The target is the large ribosomal subunit protein uL23c from Klebsormidiales incertae sedis, or possibly one domain of it: MRDIIRRPVFTEKSVQLLEKNQYTFEVDSKATKPEIKSFLESAFQVKVLSVNTHILPKKRASLLGRAVPRPRQKRAIVTLSWGDRIVFFLES

The starting design is a 64-residue minibinder: SIYIILESKKRTYYLIWSPDGFLYLEVYKKEGGRLRQLEFRRMKASRKRFLRVLNEVIEEILNQ

Backbone model:
Amino acid sequence: MRDIIRRPVFTEKSVQLLEKNQYTFEVDSKATKPEIKSFLESAFQVKVLSVNTHILPKKRASLLGRAVPRPRQKRAIVTLSWGDRIVFFLES
Amino acid sequence: SIYIILESKKRTYYLIWSPDGFLYLEVYKKEGGRLRQLEFRRMKASRKRFLRVLNEVIEEILNQ
């Protein structure tokens, strides 16, 4: 089945968001906010209060206006109900 | 508090950054339906140190 949630994102910014019970994920570029919410609620049995998505821009190569940029990464910032947590399963 | 729970096939990792300014790492092995503690660490930690420890744990899991 299509992987809606690809991986958790752990940076200084995303860890700061964890203090506010906000989780950051790399998601499938075609994933919608309702799909992300439904997946997380069913997979982790948590209550999702909100989902905010954005696509990470890639910088243009130069002022010469070169070729179409590469496919971009989509991220989701997910706010959970207080007391809910996500268990991250990682495999090598 | 920040709680991050990481799980591999054989181990569960709890990484906790508490309001008292300390990071806790608890590592458990899964044995026949029960957990056996393998490691416990407590250290004073900034958000930057917490992230560094988190990345080390992630790398450990992915390299097993």
């Amino acid at each position: 089945m299509r992987d809606i949630i690809r991986r958790p994102v752990f940076t200084e910014k995303s860890v700061q968001l964890l203090e506010k019970n906000q989780y950051t994920f790399e998601v499938d570029s075609k994933a919608t906010k309702p799909e992300i919410k439904s997946f997380l609620e069913s997979a982790f049995q948590v209550k999702v209060l909100s989902v905010n998505t954005h696509i990470l821009p890639k910088k243009r190569a130069s002022l010469l206006g070169r070729a179409v940029p590469r496919p971009r990464q989509k991220r989701a910032i997910v706010t959970l109900s207080w007391g809910d947590r996500i268990v991250f399963f990682l495999e090598s | 508090s920040i709680y991050i729970i990481l799980e591999s096939k054989k181990r569960t990792y709890y990484l906790i950054w508490s309001p008292d300014g300390f990071l806790y790492l608890e590592v458990y092995k899964k044995e026949g339906g029960r957990l056996r503690q393998l490691e416990f660490r407590r250290m004073k930690a900034s958000r930057k140190r917490f992230l560094r420890v988190l990345n080390e744990v992630i790398e450990e899991i992915l390299n097993q």

The site has two parts. Along target residues R85 to S92, the binder's first strand pairs with a target strand, with backbone hydrogen bonds from binder I5 and E7 to target F88 and L90. The other part comprises the target's loop residues F10 and T11 and helical residues E12, V15, Q16, L18 and E19. The binder's helix lies across it with R47, F50, L51, L54 and I58, then continues toward target L90 and S92. All structures and changes in binding described here are computed, and none has been checked by experiment.

The first variant is L51V, in the binder's helix, where leucine rests against target F10, T11 and E12. It outperforms the starting design in silico and becomes the incumbent, the design on which further replacements are made. Valine touches target T11, E12 and V15, while binder R47 reaches target E12 and binder N55 hydrogen-bonds to the backbone of target F10. A shorter side chain probably lets the helix settle closer.

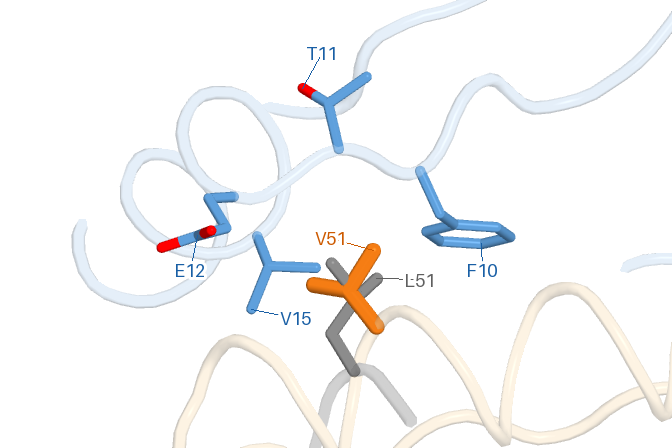
L51V beside target F10, T11, E12 and V15, with the old side chain gray, the new one orange and target residues blue. These views use one predicted model apiece and draw its polar contacts as dashes; some don't hold up in repeat predictions, and the text doesn't count them.

E7F replaces a strand glutamate that lies against target V87 and F89 and pairs with the backbone of F88 and L90. Predicted binding is about the same, so the incumbent stays. Phenylalanine keeps these interactions and adds contact with target F88, and binder Y3 gains a backbone hydrogen bond to target R85. The backbone pairing may matter more here than extra hydrophobic surface.

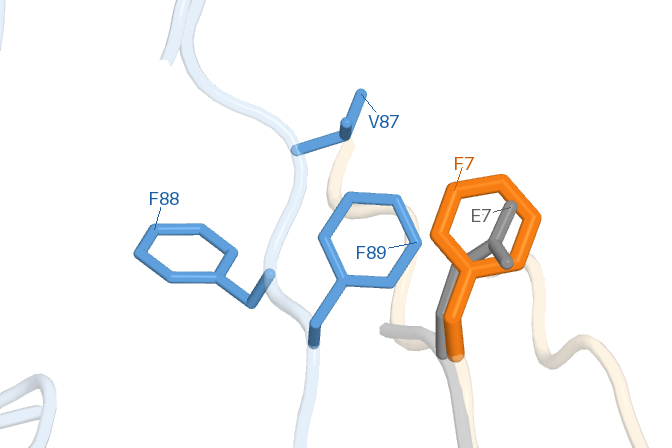
E7F with target V87, F88 and F89.

Near the start of the same strand, I2N changes an isoleucine that touches target V15, L18 and E19. The replacement is predicted to weaken binding and is dropped. Asparagine only grazes target E19, and binder K48 loses target E12, although Y3 again bonds to target R85. A small polar amide seems a poor cover for this largely nonpolar patch.

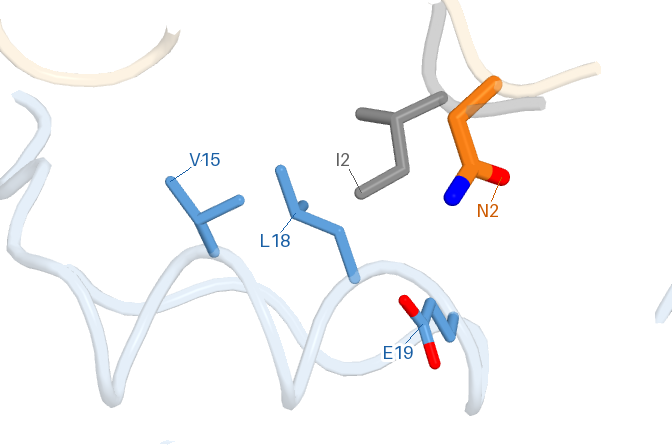
I2N with target V15, L18 and E19.

I2L/S8F alters that isoleucine together with a binder loop serine that brushes target F89 and L90. The pair underperforms the incumbent in silico. The modelled complex is too uncertain for its contacts to be read. Either the changed branching or the bulky ring could be responsible, and this variant cannot separate them.

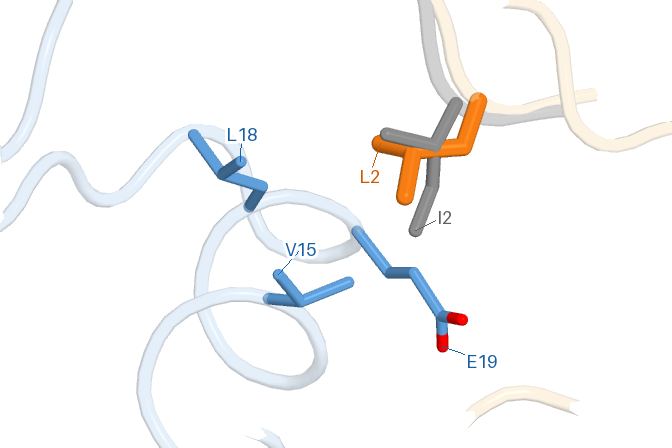
I2L with target V15, L18 and E19.

I5F falls within the paired strand, where isoleucine sits against target V87 and shares backbone hydrogen bonding with F88. It is predicted to weaken binding greatly, and the binder has no reliable placement on the target. One plausible reading is that the ring does not fit beside target V87; another is that the strand benefits from a beta-branched residue, whose fork near the backbone favors an extended chain.

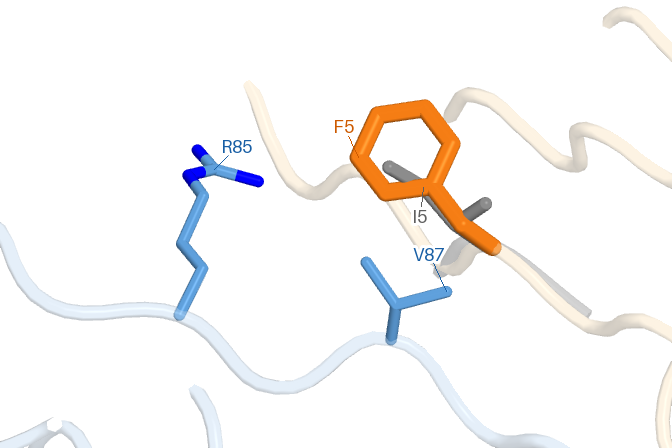
I5F with target R85 and V87.

Next door, I4V removes one carbon from a binder side chain in contact with target F10 and F88. This variant outperforms the incumbent in silico, and L51V/I4V is carried forward. Valine still meets both rings, and binder L6 now reaches target F10 too. Binder I2 loses target V15, and binder R47 loses its salt bridge to target E19. The smaller residue may let its neighbors fit around the rings well enough to offset those losses.

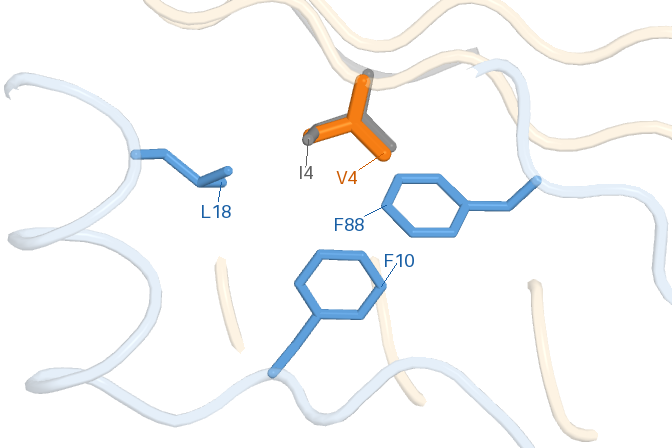
I4V with target F10, L18 and F88.

S8V changes only the loop serine, which has slight contact with target F89 and L90. In silico it underperforms, and serine stays. The valine and binder L6 both come to rest on target L90, but L6 leaves target F10 and binder R47 leaves target E12. A hydrophobic residue here may draw the packing away from a more useful arrangement.

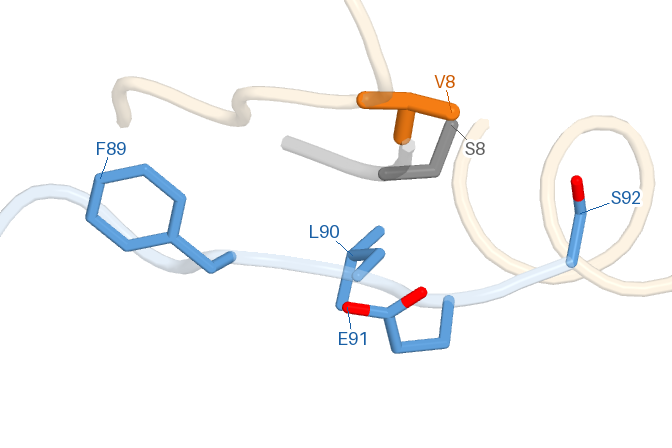
S8V with target F89, L90, E91 and S92.

E7V returns to the binder glutamate over target V87 and F89. The variant is about level with the incumbent in silico and is not adopted. Valine retains the backbone hydrogen bonds and target F89 but gives up V87, while binder R47 loses target V15. Again, intact strand pairing appears to count for more than the side chain.

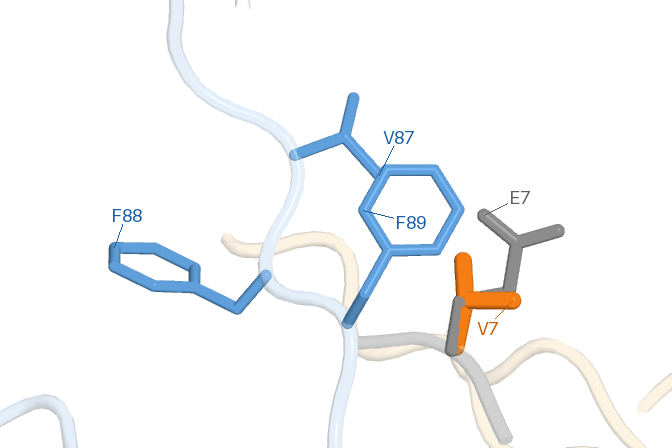
E7V with target V87, F88 and F89.

Y3H/L54I replaces a strand tyrosine lying against target R85 and a helix leucine lying against target F10. Together they are predicted to strengthen binding, and both join the incumbent. Each new residue keeps its predecessor's partner, and target V15 regains binder I2 while losing binder R47. These contacts do not explain the gain, and neither replacement can be credited alone.

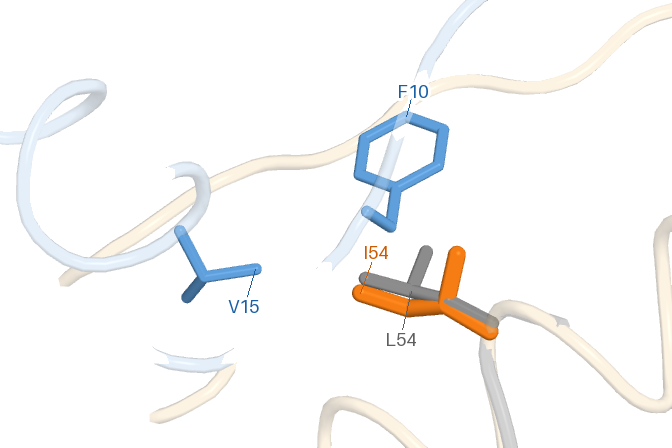
L54I with target F10 and V15.

L6N puts an amide in place of the strand leucine that contacts target F10 and F88. It underperforms by a wide margin in silico, with no trustworthy model of the complex. The likely cause is that a polar group beside these aromatic rings must shed water without finding good hydrogen-bond partners. Asparagine is also a weak strand former.

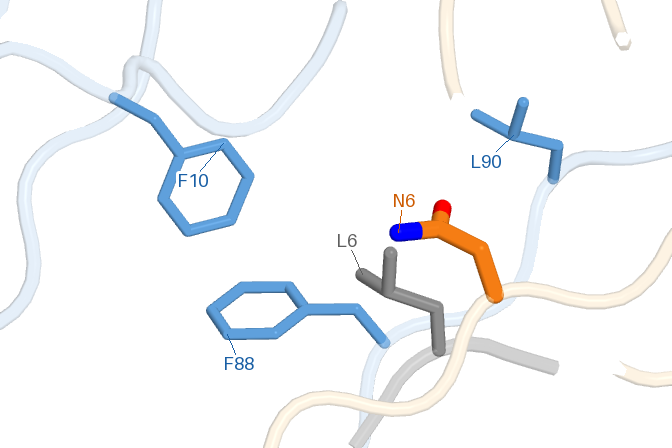
L6N with target F10, F88 and L90.

L6M exchanges the same leucine, on target F10 and F88, for an unbranched side chain. Predicted binding hardly changes, and leucine is retained. Methionine keeps target F88 and trades F10 for L90. Set beside the asparagine result, this suggests that the position needs hydrophobic character but allows some freedom of shape.

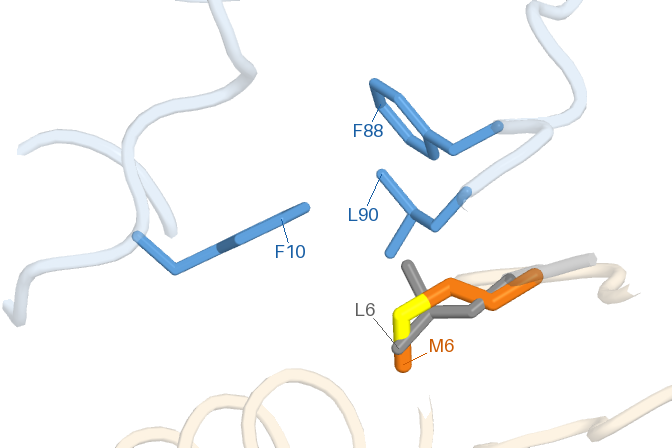
L6M with target F10, F88 and L90.

Back in the helix, V51E introduces a charge where valine meets target T11, E12 and V15. The replacement is predicted to weaken binding sharply. Glutamate touches the same residues, but binder I2 loses target V15 and binder R47 loses target E12. A longer side chain probably crowds the site, and its carboxylate may be repelled by target E12.

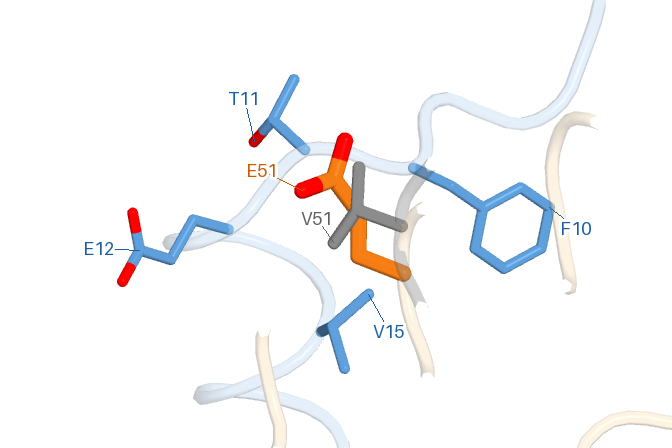
V51E with target F10, T11, E12 and V15.

V51I adds a single carbon to that valine, amid target T11, E12 and V15. It too underperforms heavily in silico. Isoleucine has the same partners, while binder I2 loses target L18. Since charge cannot be the explanation here, bulk is the likelier one: a larger branched residue may prop the helix away from the target.

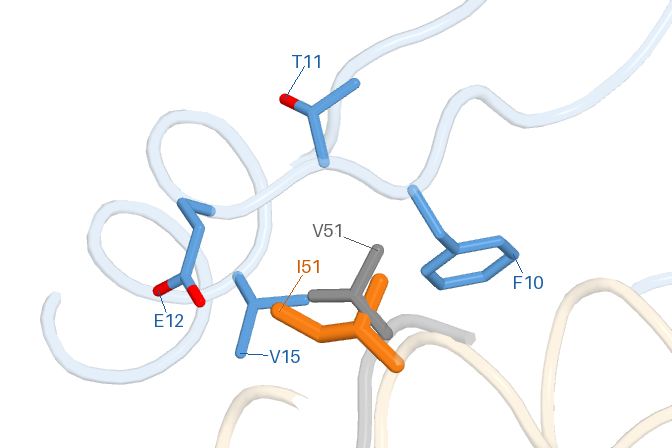
V51I with target F10, T11, E12 and V15.

V51A cuts the side chain facing target T11, E12 and V15 down to a methyl group. It is predicted to strengthen binding, and alanine takes valine's place in the incumbent. Alanine contacts only target T11. Elsewhere, binder V4, L6 and R47 lose target F88, F10 and E12, respectively. The contacts alone do not account for the improvement, but it fits the idea that space is tight where the helix crosses the target.

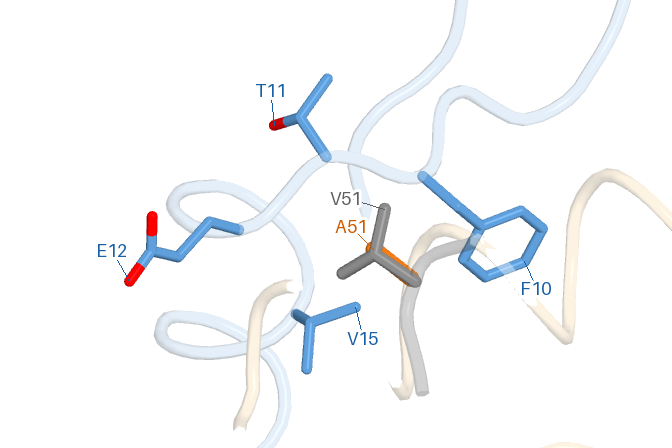
V51A with target F10, T11, E12 and V15.

E7V/L35K changes the glutamate on target V87 and F89 along with a leucine in the binder's fourth strand that has no lasting target contact. The pair roughly matches the incumbent in silico and is set aside. Valine again preserves the backbone pairing and contact with target F89, and lysine finds no consistent partner. Both positions appear tolerant of these replacements.

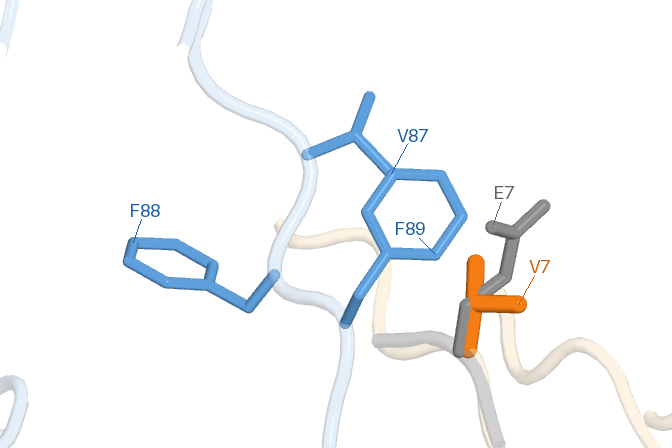
E7V with target V87, F88 and F89.

E7M places a long, uncharged side chain where glutamate covers target V87 and F89. Binding is predicted to stay much the same, and the incumbent stands. Methionine reproduces the glutamate's contacts and backbone hydrogen bonds. Acidic, aromatic, branched and flexible residues all fare alike here, which points to a contribution made mainly by the backbone.

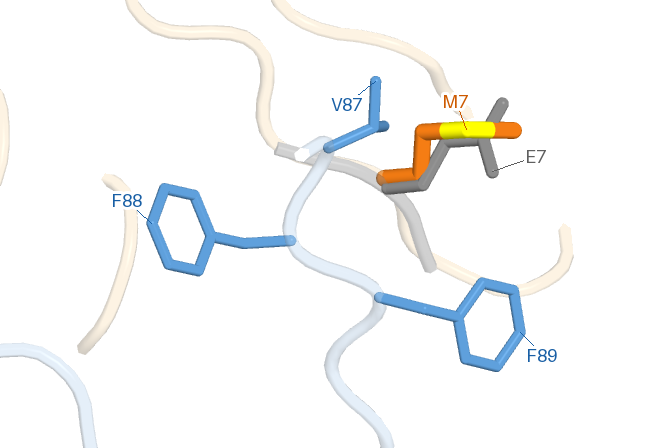
E7M with target V87, F88 and F89.

R49E/A51V reverses the charge of a helix residue with no regular target partner and enlarges the alanine on target T11. This variant underperforms in silico. The glutamate stays out of the interface, valine again touches target T11, E12 and V15, and binder L6 recovers target F10. The earlier direct comparison with alanine makes valine the likely cause, though an effect of the charge reversal cannot be excluded.

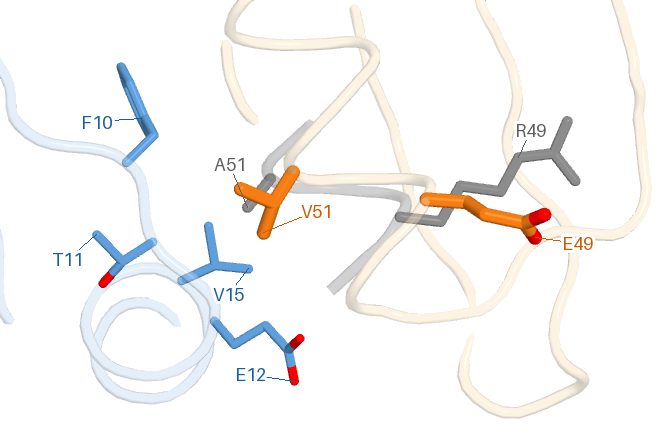
R49E/A51V with target F10, T11, E12 and V15.

A51V/L62R combines the same change beside target T11 with one near the end of the binder's helix, where leucine makes a backbone hydrogen bond to target S92. The combination is predicted to weaken binding and is not kept. Arginine only skims target S92, and valine again adds target E12 and V15. Binder L6 and R47 regain target F10 and E12, while binder I2 loses target V15. Crowding by valine may suffice to explain the result, but the lost hydrogen bond could contribute.

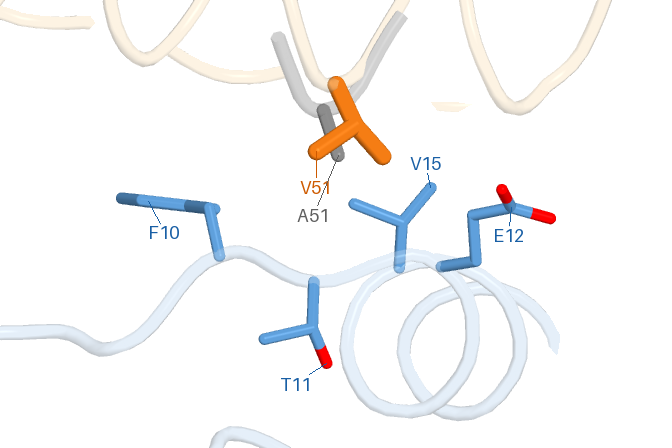
A51V with target F10, T11, E12 and V15.

A51G removes the binder methyl group that rests on target T11. It underperforms the incumbent in silico. Glycine makes only faint contact with target F10 and V15. It probably sacrifices a small but useful piece of packing, and its flexibility tends to destabilize a helix.

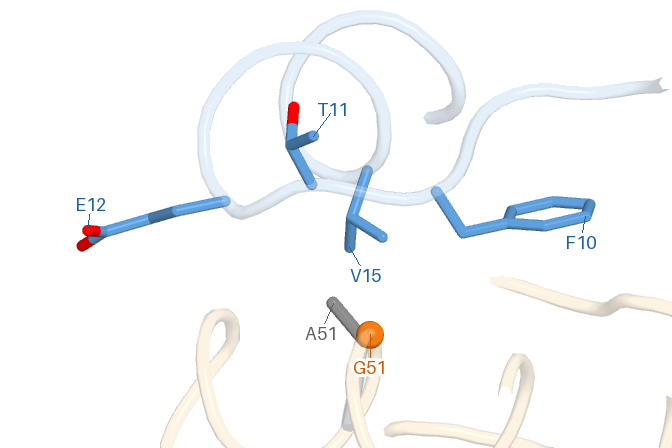
A51G with target F10, T11, E12 and V15.

The best design overall is Y3H/I4V/L51A/L54I, which far outperforms the start in silico and has a confidently modelled interface: SIHVILESKKRTYYLIWSPDGFLYLEVYKKEGGRLRQLEFRRMKASRKRFARVINEVIEEILNQ

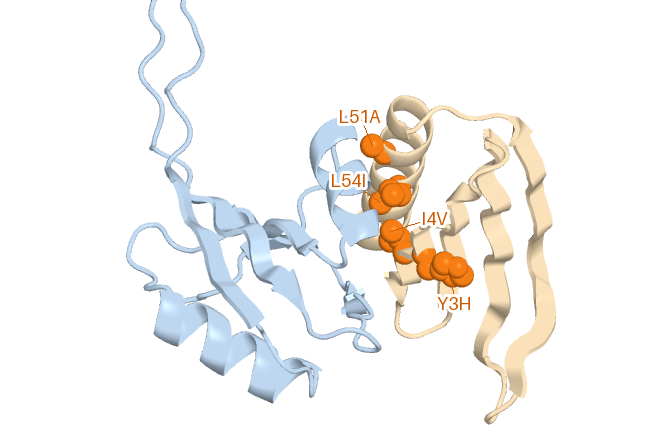
The whole final complex, with the target pale blue, the binder pale orange and the side chains that differ from the start as orange spheres.

For this target, the predictions favor a binder strand that pairs with the backbone of target F88 and L90 through positions 5 and 7, with modest hydrophobic side chains nearby. Isoleucine suits binder position 2, against the target helix, and position 5, against target V87. Valine is preferred to isoleucine at 4, beside target F10, and leucine or methionine serves at 6, on target F88. Position 7 accepts varied side chains, while the loop does best with serine at 8.

On the binder's helix, the predictions favor alanine at 51, facing target T11, among the hydrophobic residues at 50, 54, 58 and 61 that cover target V15, F10 and L90. Binder H3 and I54 are supported only as a pair. The final model also has salt bridges from binder K9 and R47 to target E91 and E19, and a hydrogen bond from binder N55 to the target F10 backbone, though no variant replaces these residues. The choices to avoid are asparagine at 2 or 6, phenylalanine at 5, valine at 8, and glycine or the larger residues tried at 51, especially glutamate and isoleucine. A close fit appears to matter more to this target than additional contacts.